The target was the bacterial hydrogenase maturation factor HypA.

Target sequence: MHELSITGQLLDITLEHAEKAMASRVLKVNLVIGDLTGFSEESIKFYFDILSEGTKANKALLYVTRVPVLVRCGQCRTEFTPGDRTWRCPLCEGAFDEIVKGREFYVESIEVE

Starting antibody Fv, numbered sequentially along its heavy and light chains: VH: QVQLQESGPGLVKPSETLSLTCTVSGFPVSDNFLHWVRQAPGKGLEWLGVIYAGGSTDYNTPFTSRLTISVDTSKNQFSLKLSSVTAADTAVYYCARQFGTMLTHWGQGTLVTVSS VL: EIVLTQSPDFQSVTPKEKVTITCRASQSVGLKLHWYQQKPDQSPKLLIKHVEMLESGIPSRFSGSGSGTDFTLTINSLEAEDAATYYCQQTYSSPSTFGQGTKLEIK

A model of the two together, with the target as the first chain:
């Protein structure tokens, strides 16, 4: 499962941060996920709860901030979020040539005690 | 750099208490989950127990009446005491540090022989 | 208590060959199944965590698979330094338990 592997990495990062902070318990993890990653927030939370059991991160709250896809038009350089049915520029109907946002996956912060 | 090192007597008489200390560096004992595992000569690994960051412990069933795991935060050490030992307790004893639910850092092990 | 039974107990293997070691649990252990390597006179070393996740620094010739009660460690092209005893461990429920071990020797 794709989300199992990435969630295992998320937990490792979380526990490393807690270790550096000399914390005894992790209370909250603030995670940023870009929409273009295709990761299911629900699947990540499900695996995080399973994998974190028996660790300092047991029962930690996982808060997810989604980042919408943002692309840049190759013709007019306008940045836009594609719609459901079209990835064409809303101003000039040109194709995008760069993905500006939407591929993020990182731990923004953790809260510990 | 994370390091663990077991120390204690290599020979213990039957019916006495086996006492070992694990000296750790690179992390504080008070904030970690710390384990003891043993291995009888020529045999496999046997989990003995864990002390959690809050000081609570969990012991393998056959050892619940004989085993004590404790920490000394001032010396950054944790210890094992196993009472009423017999020849069956002869083994290499390892201390180990948990990361995630795995034992990622191990001491080198110390052989304890139970003999008259 | 969850019993882990490994197979085989012992295997003599030619370098470059594929090696498969199995671990069968007496009840489901979910994703809390891990593999360790122990070379002679050394402490155990974590190889694979959570069934299939390779620990940092472990060669890619090692892989893990399985689910529920049946798990497999695979070494795709055996190297001489892989001669060791391999253990599975479950951390699903207390007490944590290890398999009895699988010893690999080089022919």
């Amino acid at each position: 499962m794709h989300e199992l592997s990435i969630t295992g990495q998320l937990l490792d990062i979380t526990l490393e941060h807690a270790e550096k902070a000399m914390a005894s318990r992790v209370l909250k993890v603030n995670l940023v996920i870009g929409d273009l990653t295709g990761f299911s927030e629900e699947s990540i939370k499900f695996y995080f709860d399973i994998l974190s059991e028996g660790t300092k991160a047991n029962k930690a709250l996982l808060y997810v901030t989604r980042v919408p896809v943002l692309v840049r038009c190759g013709q007019c350089r306008t940045e836009f979020t594609p719609g459901d049915r079209t990835w064409r520029c809303p101003l000039c109907e040109g194709a995008f040539d760069e993905i500006v946002k939407g591929r993020e996956f990182y731990v923004e912060s953790i809260e510990v005690e | 750099q994370v390091q663990l090192q077991e120390s204690g007597p290599g020979l213990v008489k039957p019916s006495e208490t086996l006492s070992l200390t694990c000296t750790v560096s690179g992390f504080p004992v008070s904030d970690n989950f710390l384990h003891w595992v043993r291995q009888a000569p020529g045999k496999g690994l046997e989990w003995l127990g864990v002390i959690y960051a809050g000081g609570s412990t969990d012991y393998n069933t056959p050892f619940t009446s004989r085993l004590t795991i404790s920490v000394d935060t001032s010396k950054n050490q944790f210890s094992l005491k196993l009472s009423s030992v017999t020849a069956a307790d002869t083994a290499v004893y390892y201390c180990a540090r948990q990361f995630g639910t795995m034992l990622t850092h191990w001491g080198q092990g110390t052989l304890v022989t139970v003999s008259s | 208590e969850i019993v882990l039974t490994q197979s085989p107990d012992f295997q003599s293997v030619t370098p470059k060959e594929k090696v498969t070691i199995t671990c069968r649990a007496s009840q489901s252990v979910g994703l809390k199944l891990h593999w360790y390597q122990q070379k002679p006179d050394q402490s155990p070393k974590l190889l694979i965590k959570h069934v299939e996740m390779l620990e940092s620094g472990i060669p890619s010739r090692f892989s893990g698979s399985g689910s529920g009660t049946d798990f497999t460690l695979t070494i795709n092209s055996l190297e001489a330094e892989d001669a060791a005893t391999y253990y599975c461990q479950q951390t699903y429920s207390s007490p944590s338990t290890f398999g009895q071990g699988t010893k690999l020797e080089i022919k």

All structures here were modeled, so every effect on binding is a prediction rather than a measurement.

In the first round, adding light K32D to the binder was predicted to make binding far weaker. In CDR-L1, the lysine had hydrogen-bonded to the backbone of target I50, L51 and E53, where a helix runs into a loop. The aspartate variant could not be placed reliably on the target. A short, negative side chain was probably a poor partner for backbone carbonyls, and the lysine stayed.

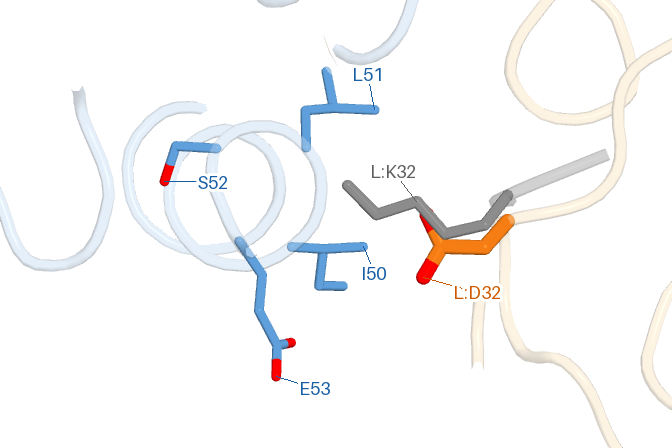
Light K32D near target I50, L51, S52 and E53, with the old side chain in gray, the new one in orange and target residues in blue. The close-ups each come from a single predicted structure, whose polar contacts are dashed; the text counts only contacts that most of the models share.

The sequence containing heavy D31L was predicted to bind the target more tightly. The CDR-H1 aspartate had offered only a backbone hydrogen bond to target K56. Leucine kept that bond and settled against target M22 and S24, while heavy P28 also gained contact with M22. The benefit plausibly came from burying nonpolar surface around the methionine. This variant became the parent sequence.

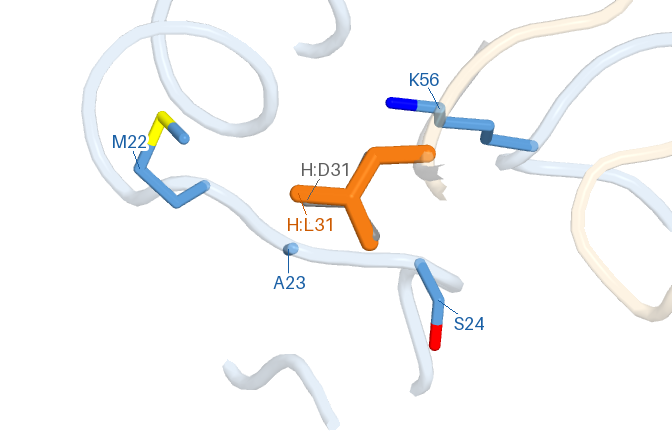
Heavy D31L beside target M22, A23, S24 and K56.

The complex bearing light M53S was likely looser than that of the parent sequence. The CDR-L2 methionine had rested against target G8, whereas serine only grazed target S5, and light K32 lost its hydrogen bond to the backbone of target L51. A glycine leaves room on a helix face, which serine was presumably too small to fill. The change was dropped.

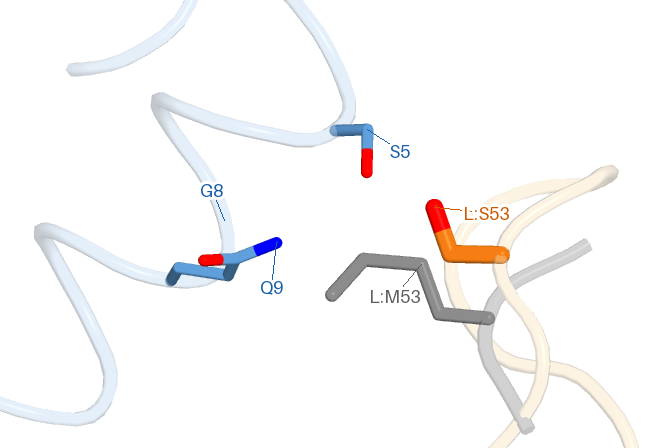
Light M53S with target S5, G8 and Q9.

Introducing light K32N was expected to weaken binding. Asparagine made none of the lysine's hydrogen bonds to target I50, L51 and E53, gave up its packing against L51 and merely brushed I50. Heavy T101 also lost contact with target G54. An amide can donate hydrogen bonds, but this one apparently lacked the reach or the charge, so lysine was retained.

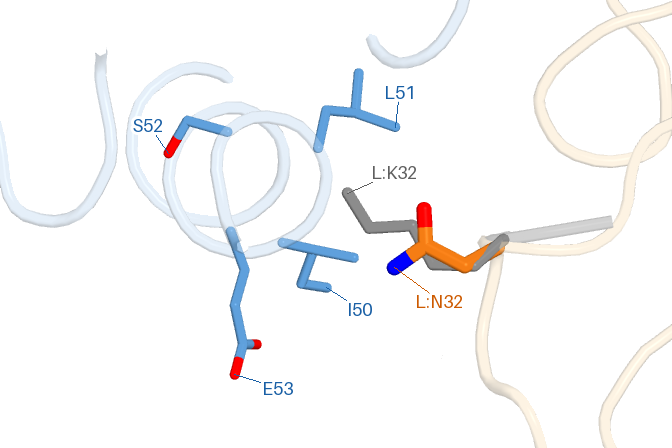
Light K32N next to target I50, L51, S52 and E53.

The sequence containing light K49R bound with essentially unchanged tightness in the model. This framework lysine had formed a salt bridge with target D12, and arginine formed the same bridge. Either positive side chain seemed to serve, and the parent sequence stood.

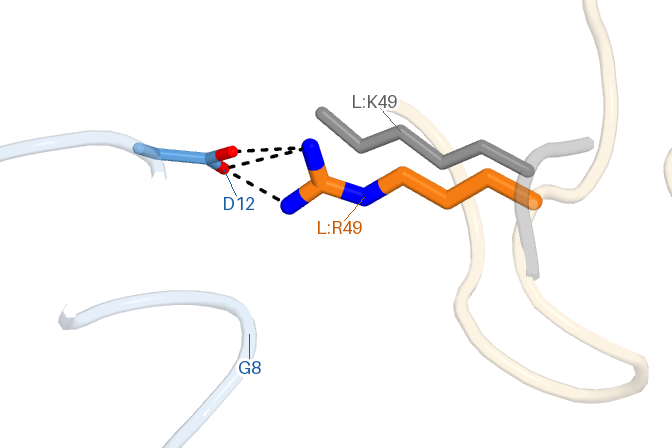
Light K49R alongside target G8 and D12.

With heavy T101H, the complex was likely far looser than with the parent sequence. The CDR-H3 threonine had sat against G54 in a target loop. The histidine variant gave no trustworthy bound arrangement, so its contacts could not be read. An imidazole ring may have been too bulky so near the target backbone, and the change was discarded.

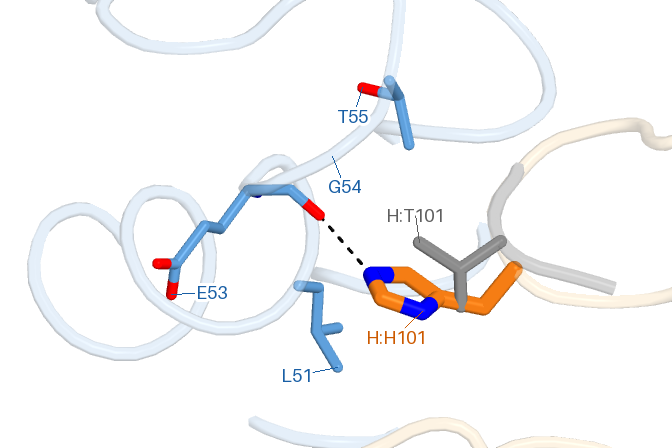
Heavy T101H among target L51, E53, G54 and T55.

Adding heavy G100S was predicted to make no real difference to binding. The CDR-H3 glycine had lightly touched target L15, G54 and T55. Serine also came near target L11 and L51, but all its contacts were faint. There appeared to be room for a small side chain but little reward, and glycine stayed.

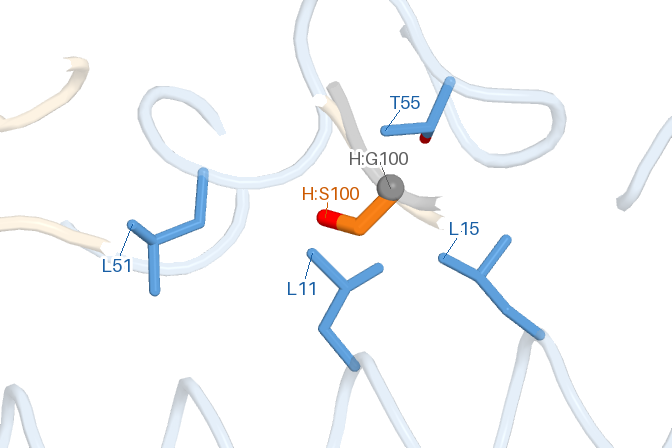
Heavy G100S with target L11, L15, L51 and T55.

The sequence containing light G30I was computed to bind more tightly. Glycine at this CDR-L1 position had made no consistent contact, while isoleucine reached target I50. Neighboring light L31 lost its contact with target L51, but the new pairing of hydrophobic side chains apparently outweighed that. The change joined heavy D31L in the parent sequence.

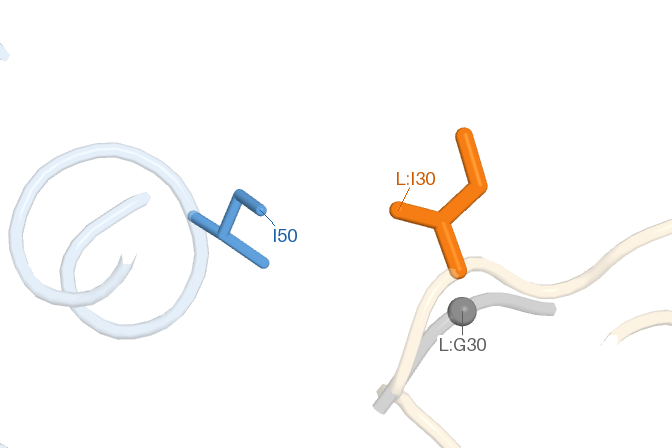
Light G30I beside target I50.

The complex bearing heavy F33Q was likely about as tight as that of the parent sequence. The CDR-H1 phenylalanine had leaned on target T55, and glutamine only skimmed target G54. Meanwhile light L31 regained contact with target L51, which may have offset the loss. The change was not carried forward.

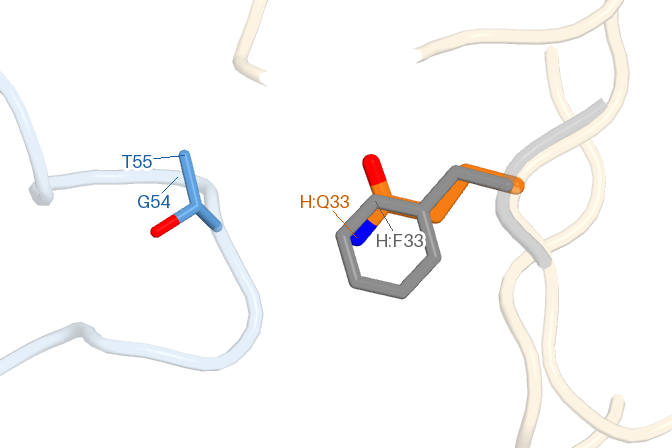
Heavy F33Q near target G54 and T55.

Putting light K32M into the binder was predicted to make binding far weaker. Methionine lay against target I50 and L51 but could not make the lysine's hydrogen bonds to the backbone. Heavy T101 again lost target G54, although heavy F33 gained target K56. Since a long nonpolar side chain fared poorly, as aspartate and asparagine had, the site probably favored an ammonium group delivered to the carbonyls at the helix end. Lysine was kept.

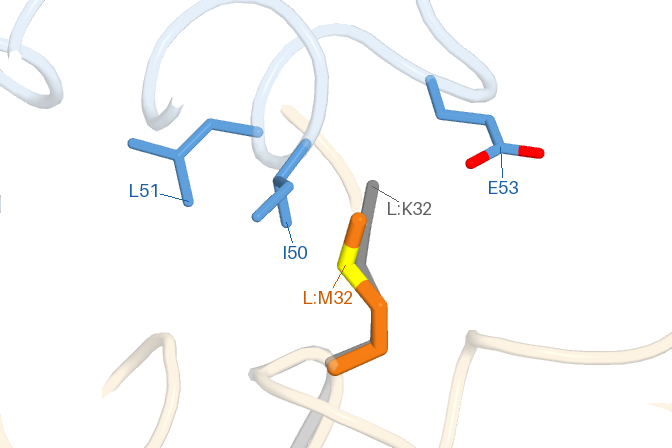
Light K32M with target I50, L51 and E53.

The sequence containing heavy F99L was expected to bind more loosely. From CDR-H3, the phenylalanine had spread across target D12, L15 and E16 on one face of a helix. Leucine kept only a glancing contact with L15, suggesting that hydrophobicity alone could not replace the breadth of the ring. Phenylalanine remained.

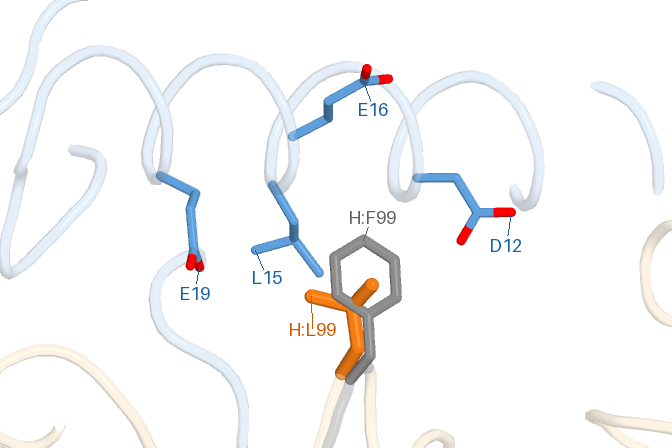
Heavy F99L alongside target D12, L15, E16 and E19.

The complex formed with light M53L was likely tighter than with the parent sequence. Methionine had covered target S5 and G8, and leucine shifted along the helix to L4 and S5. Read together with the serine result, this suggested a preference for a sizeable nonpolar side chain, with leucine perhaps profiting from a hydrophobic partner in target L4. The change entered the parent sequence.

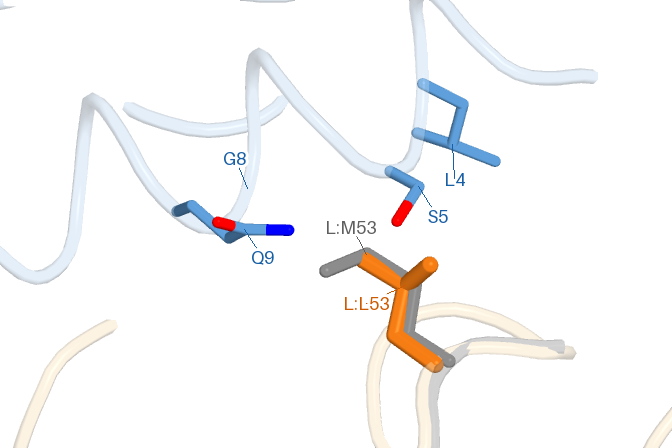
Light M53L next to target L4, S5, G8 and Q9.

Adding light L31G was predicted to leave binding about the same. The CDR-L1 leucine had nestled against target L4, Y47 and I50, while glycine scarcely reached L4 and L51. Elsewhere, light H50 moved from target L51 to G8, light E52 moved from target L4 to S5, light K49 gained packing against target D12, and heavy T101 lost target G54. The contacts did not clearly explain why removing the side chain cost so little. Leucine was retained.

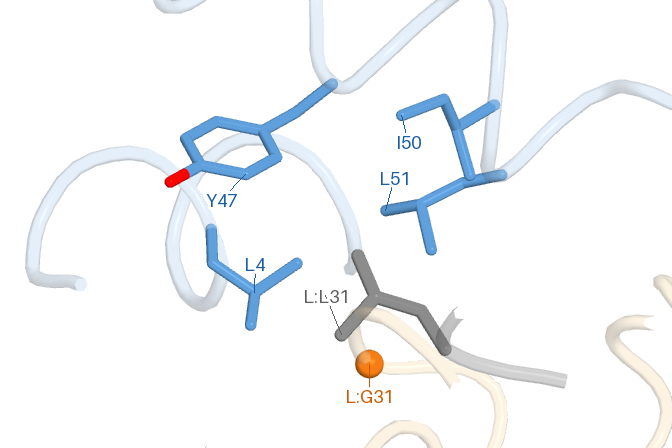
Light L31G among target L4, Y47, I50 and L51.

The sequence containing heavy T101S showed much the same modeled tightness as the parent sequence. Serine gave up the threonine's contact with target G54 and only grazed target L51, E53 and T55, while light L31 picked up target L51. Set beside the histidine result, this implied that staying small mattered more here than touching G54. Threonine stayed in place.

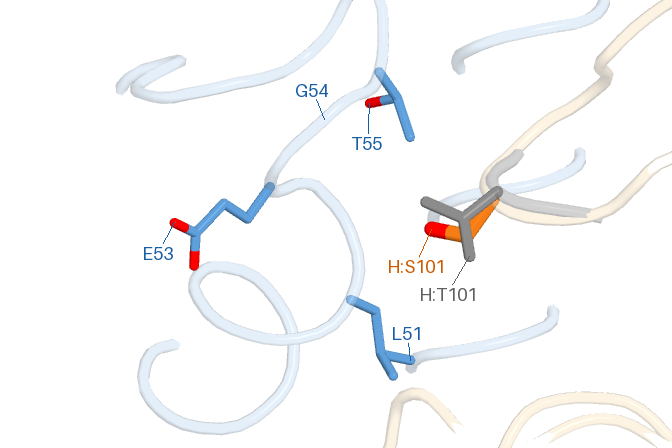
Heavy T101S near target L51, E53, G54 and T55.

The binder bearing heavy A53I likely formed a tighter complex than the parent sequence did. The CDR-H2 alanine had made no lasting contact, whereas isoleucine extended to target S24 and K56, residues already engaged by heavy L31. The larger side chain probably buried more of that patch, where the lysine's aliphatic stem can act as a nonpolar partner. The change was carried forward.

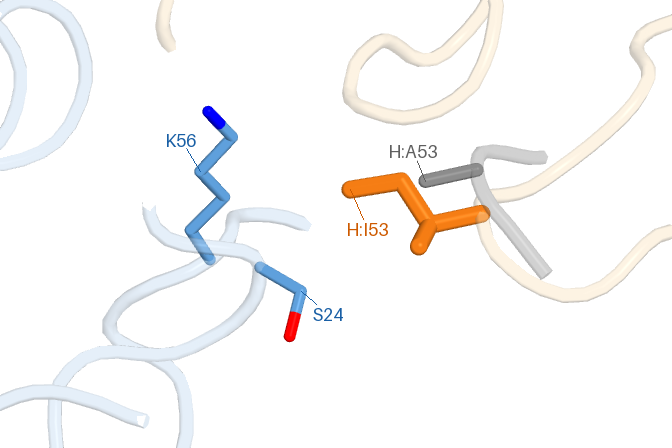
Heavy A53I beside target S24 and K56.

Introducing heavy L31K was expected to make no appreciable difference to binding. Lysine preserved the leucine's contacts with target M22 and S24 and its backbone hydrogen bond to target K56, and it added a hydrogen bond to S24. Its methylene chain presumably stood in for leucine as the short aspartate had not, while the extra bond may only have repaid the cost of shedding water. Leucine was kept.

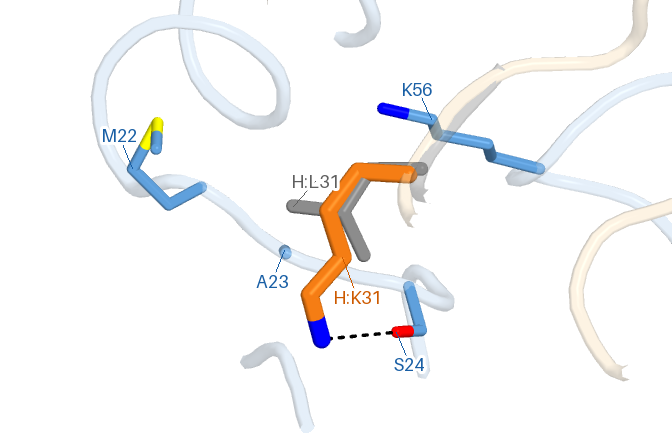
Heavy L31K with target M22, A23, S24 and K56.

The sequence containing heavy F33Y was predicted to bind about as tightly as the parent sequence. Tyrosine rested against target T55 just as phenylalanine had, and its hydroxyl found no evident partner. The change was not adopted.

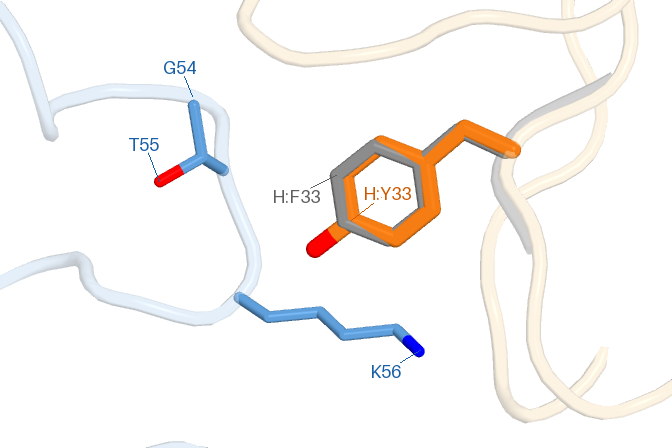
Heavy F33Y next to target G54, T55 and K56.

The best design overall combined heavy D31L and A53I with light G30I and M53L. It was predicted to bind far more tightly than the starting Fv, and its interface was modeled with confidence.

Final sequence: VH: QVQLQESGPGLVKPSETLSLTCTVSGFPVSLNFLHWVRQAPGKGLEWLGVIYIGGSTDYNTPFTSRLTISVDTSKNQFSLKLSSVTAADTAVYYCARQFGTMLTHWGQGTLVTVSS VL: EIVLTQSPDFQSVTPKEKVTITCRASQSVILKLHWYQQKPDQSPKLLIKHVELLESGIPSRFSGSGSGTDFTLTINSLEAEDAATYYCQQTYSSPSTFGQGTKLEIK

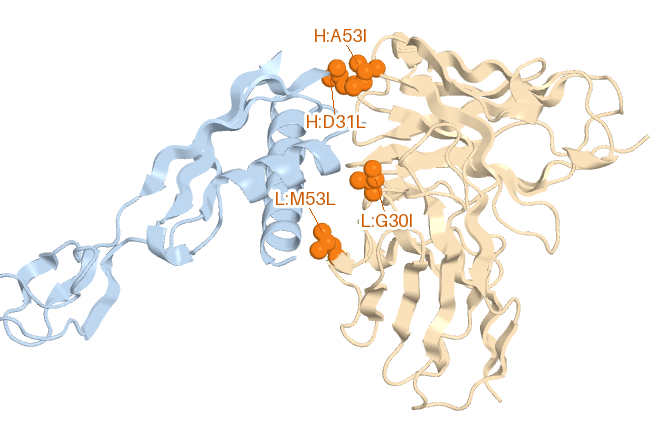
The whole final complex, with the target in pale blue, the binder in pale orange and the side chains that differ from the start as orange spheres.

Against HypA, the predictions favored an interface anchored by lysine at light 32, bonding to the backbone of target I50, L51 and E53, and by phenylalanine at heavy 99, lying across target D12, L15 and E16. Lysine or arginine at light 49 supplied a salt bridge to target D12. Heavy R97 paired with target E19 and heavy Q98 bonded to the backbone of target G54, though neither was varied to test its importance.

Around those anchors, the predictions favored branched aliphatic side chains: isoleucine at light 30 for target I50, leucine at light 53 for target L4 and S5, and isoleucine at heavy 53 for target S24 and K56. Heavy 31 appeared to need enough hydrocarbon to cover target M22 and S24, which leucine and lysine both provided. Heavy 33, heavy 100 and light 31 tolerated the substitutions tried, without gain.

The changes to avoid, on the same computed evidence, were replacing light K32 with an acidic, short polar or nonpolar residue, trading the heavy F99 ring for leucine, and shrinking light 53 to serine. Heavy 101 was best kept small, as threonine or serine rather than histidine.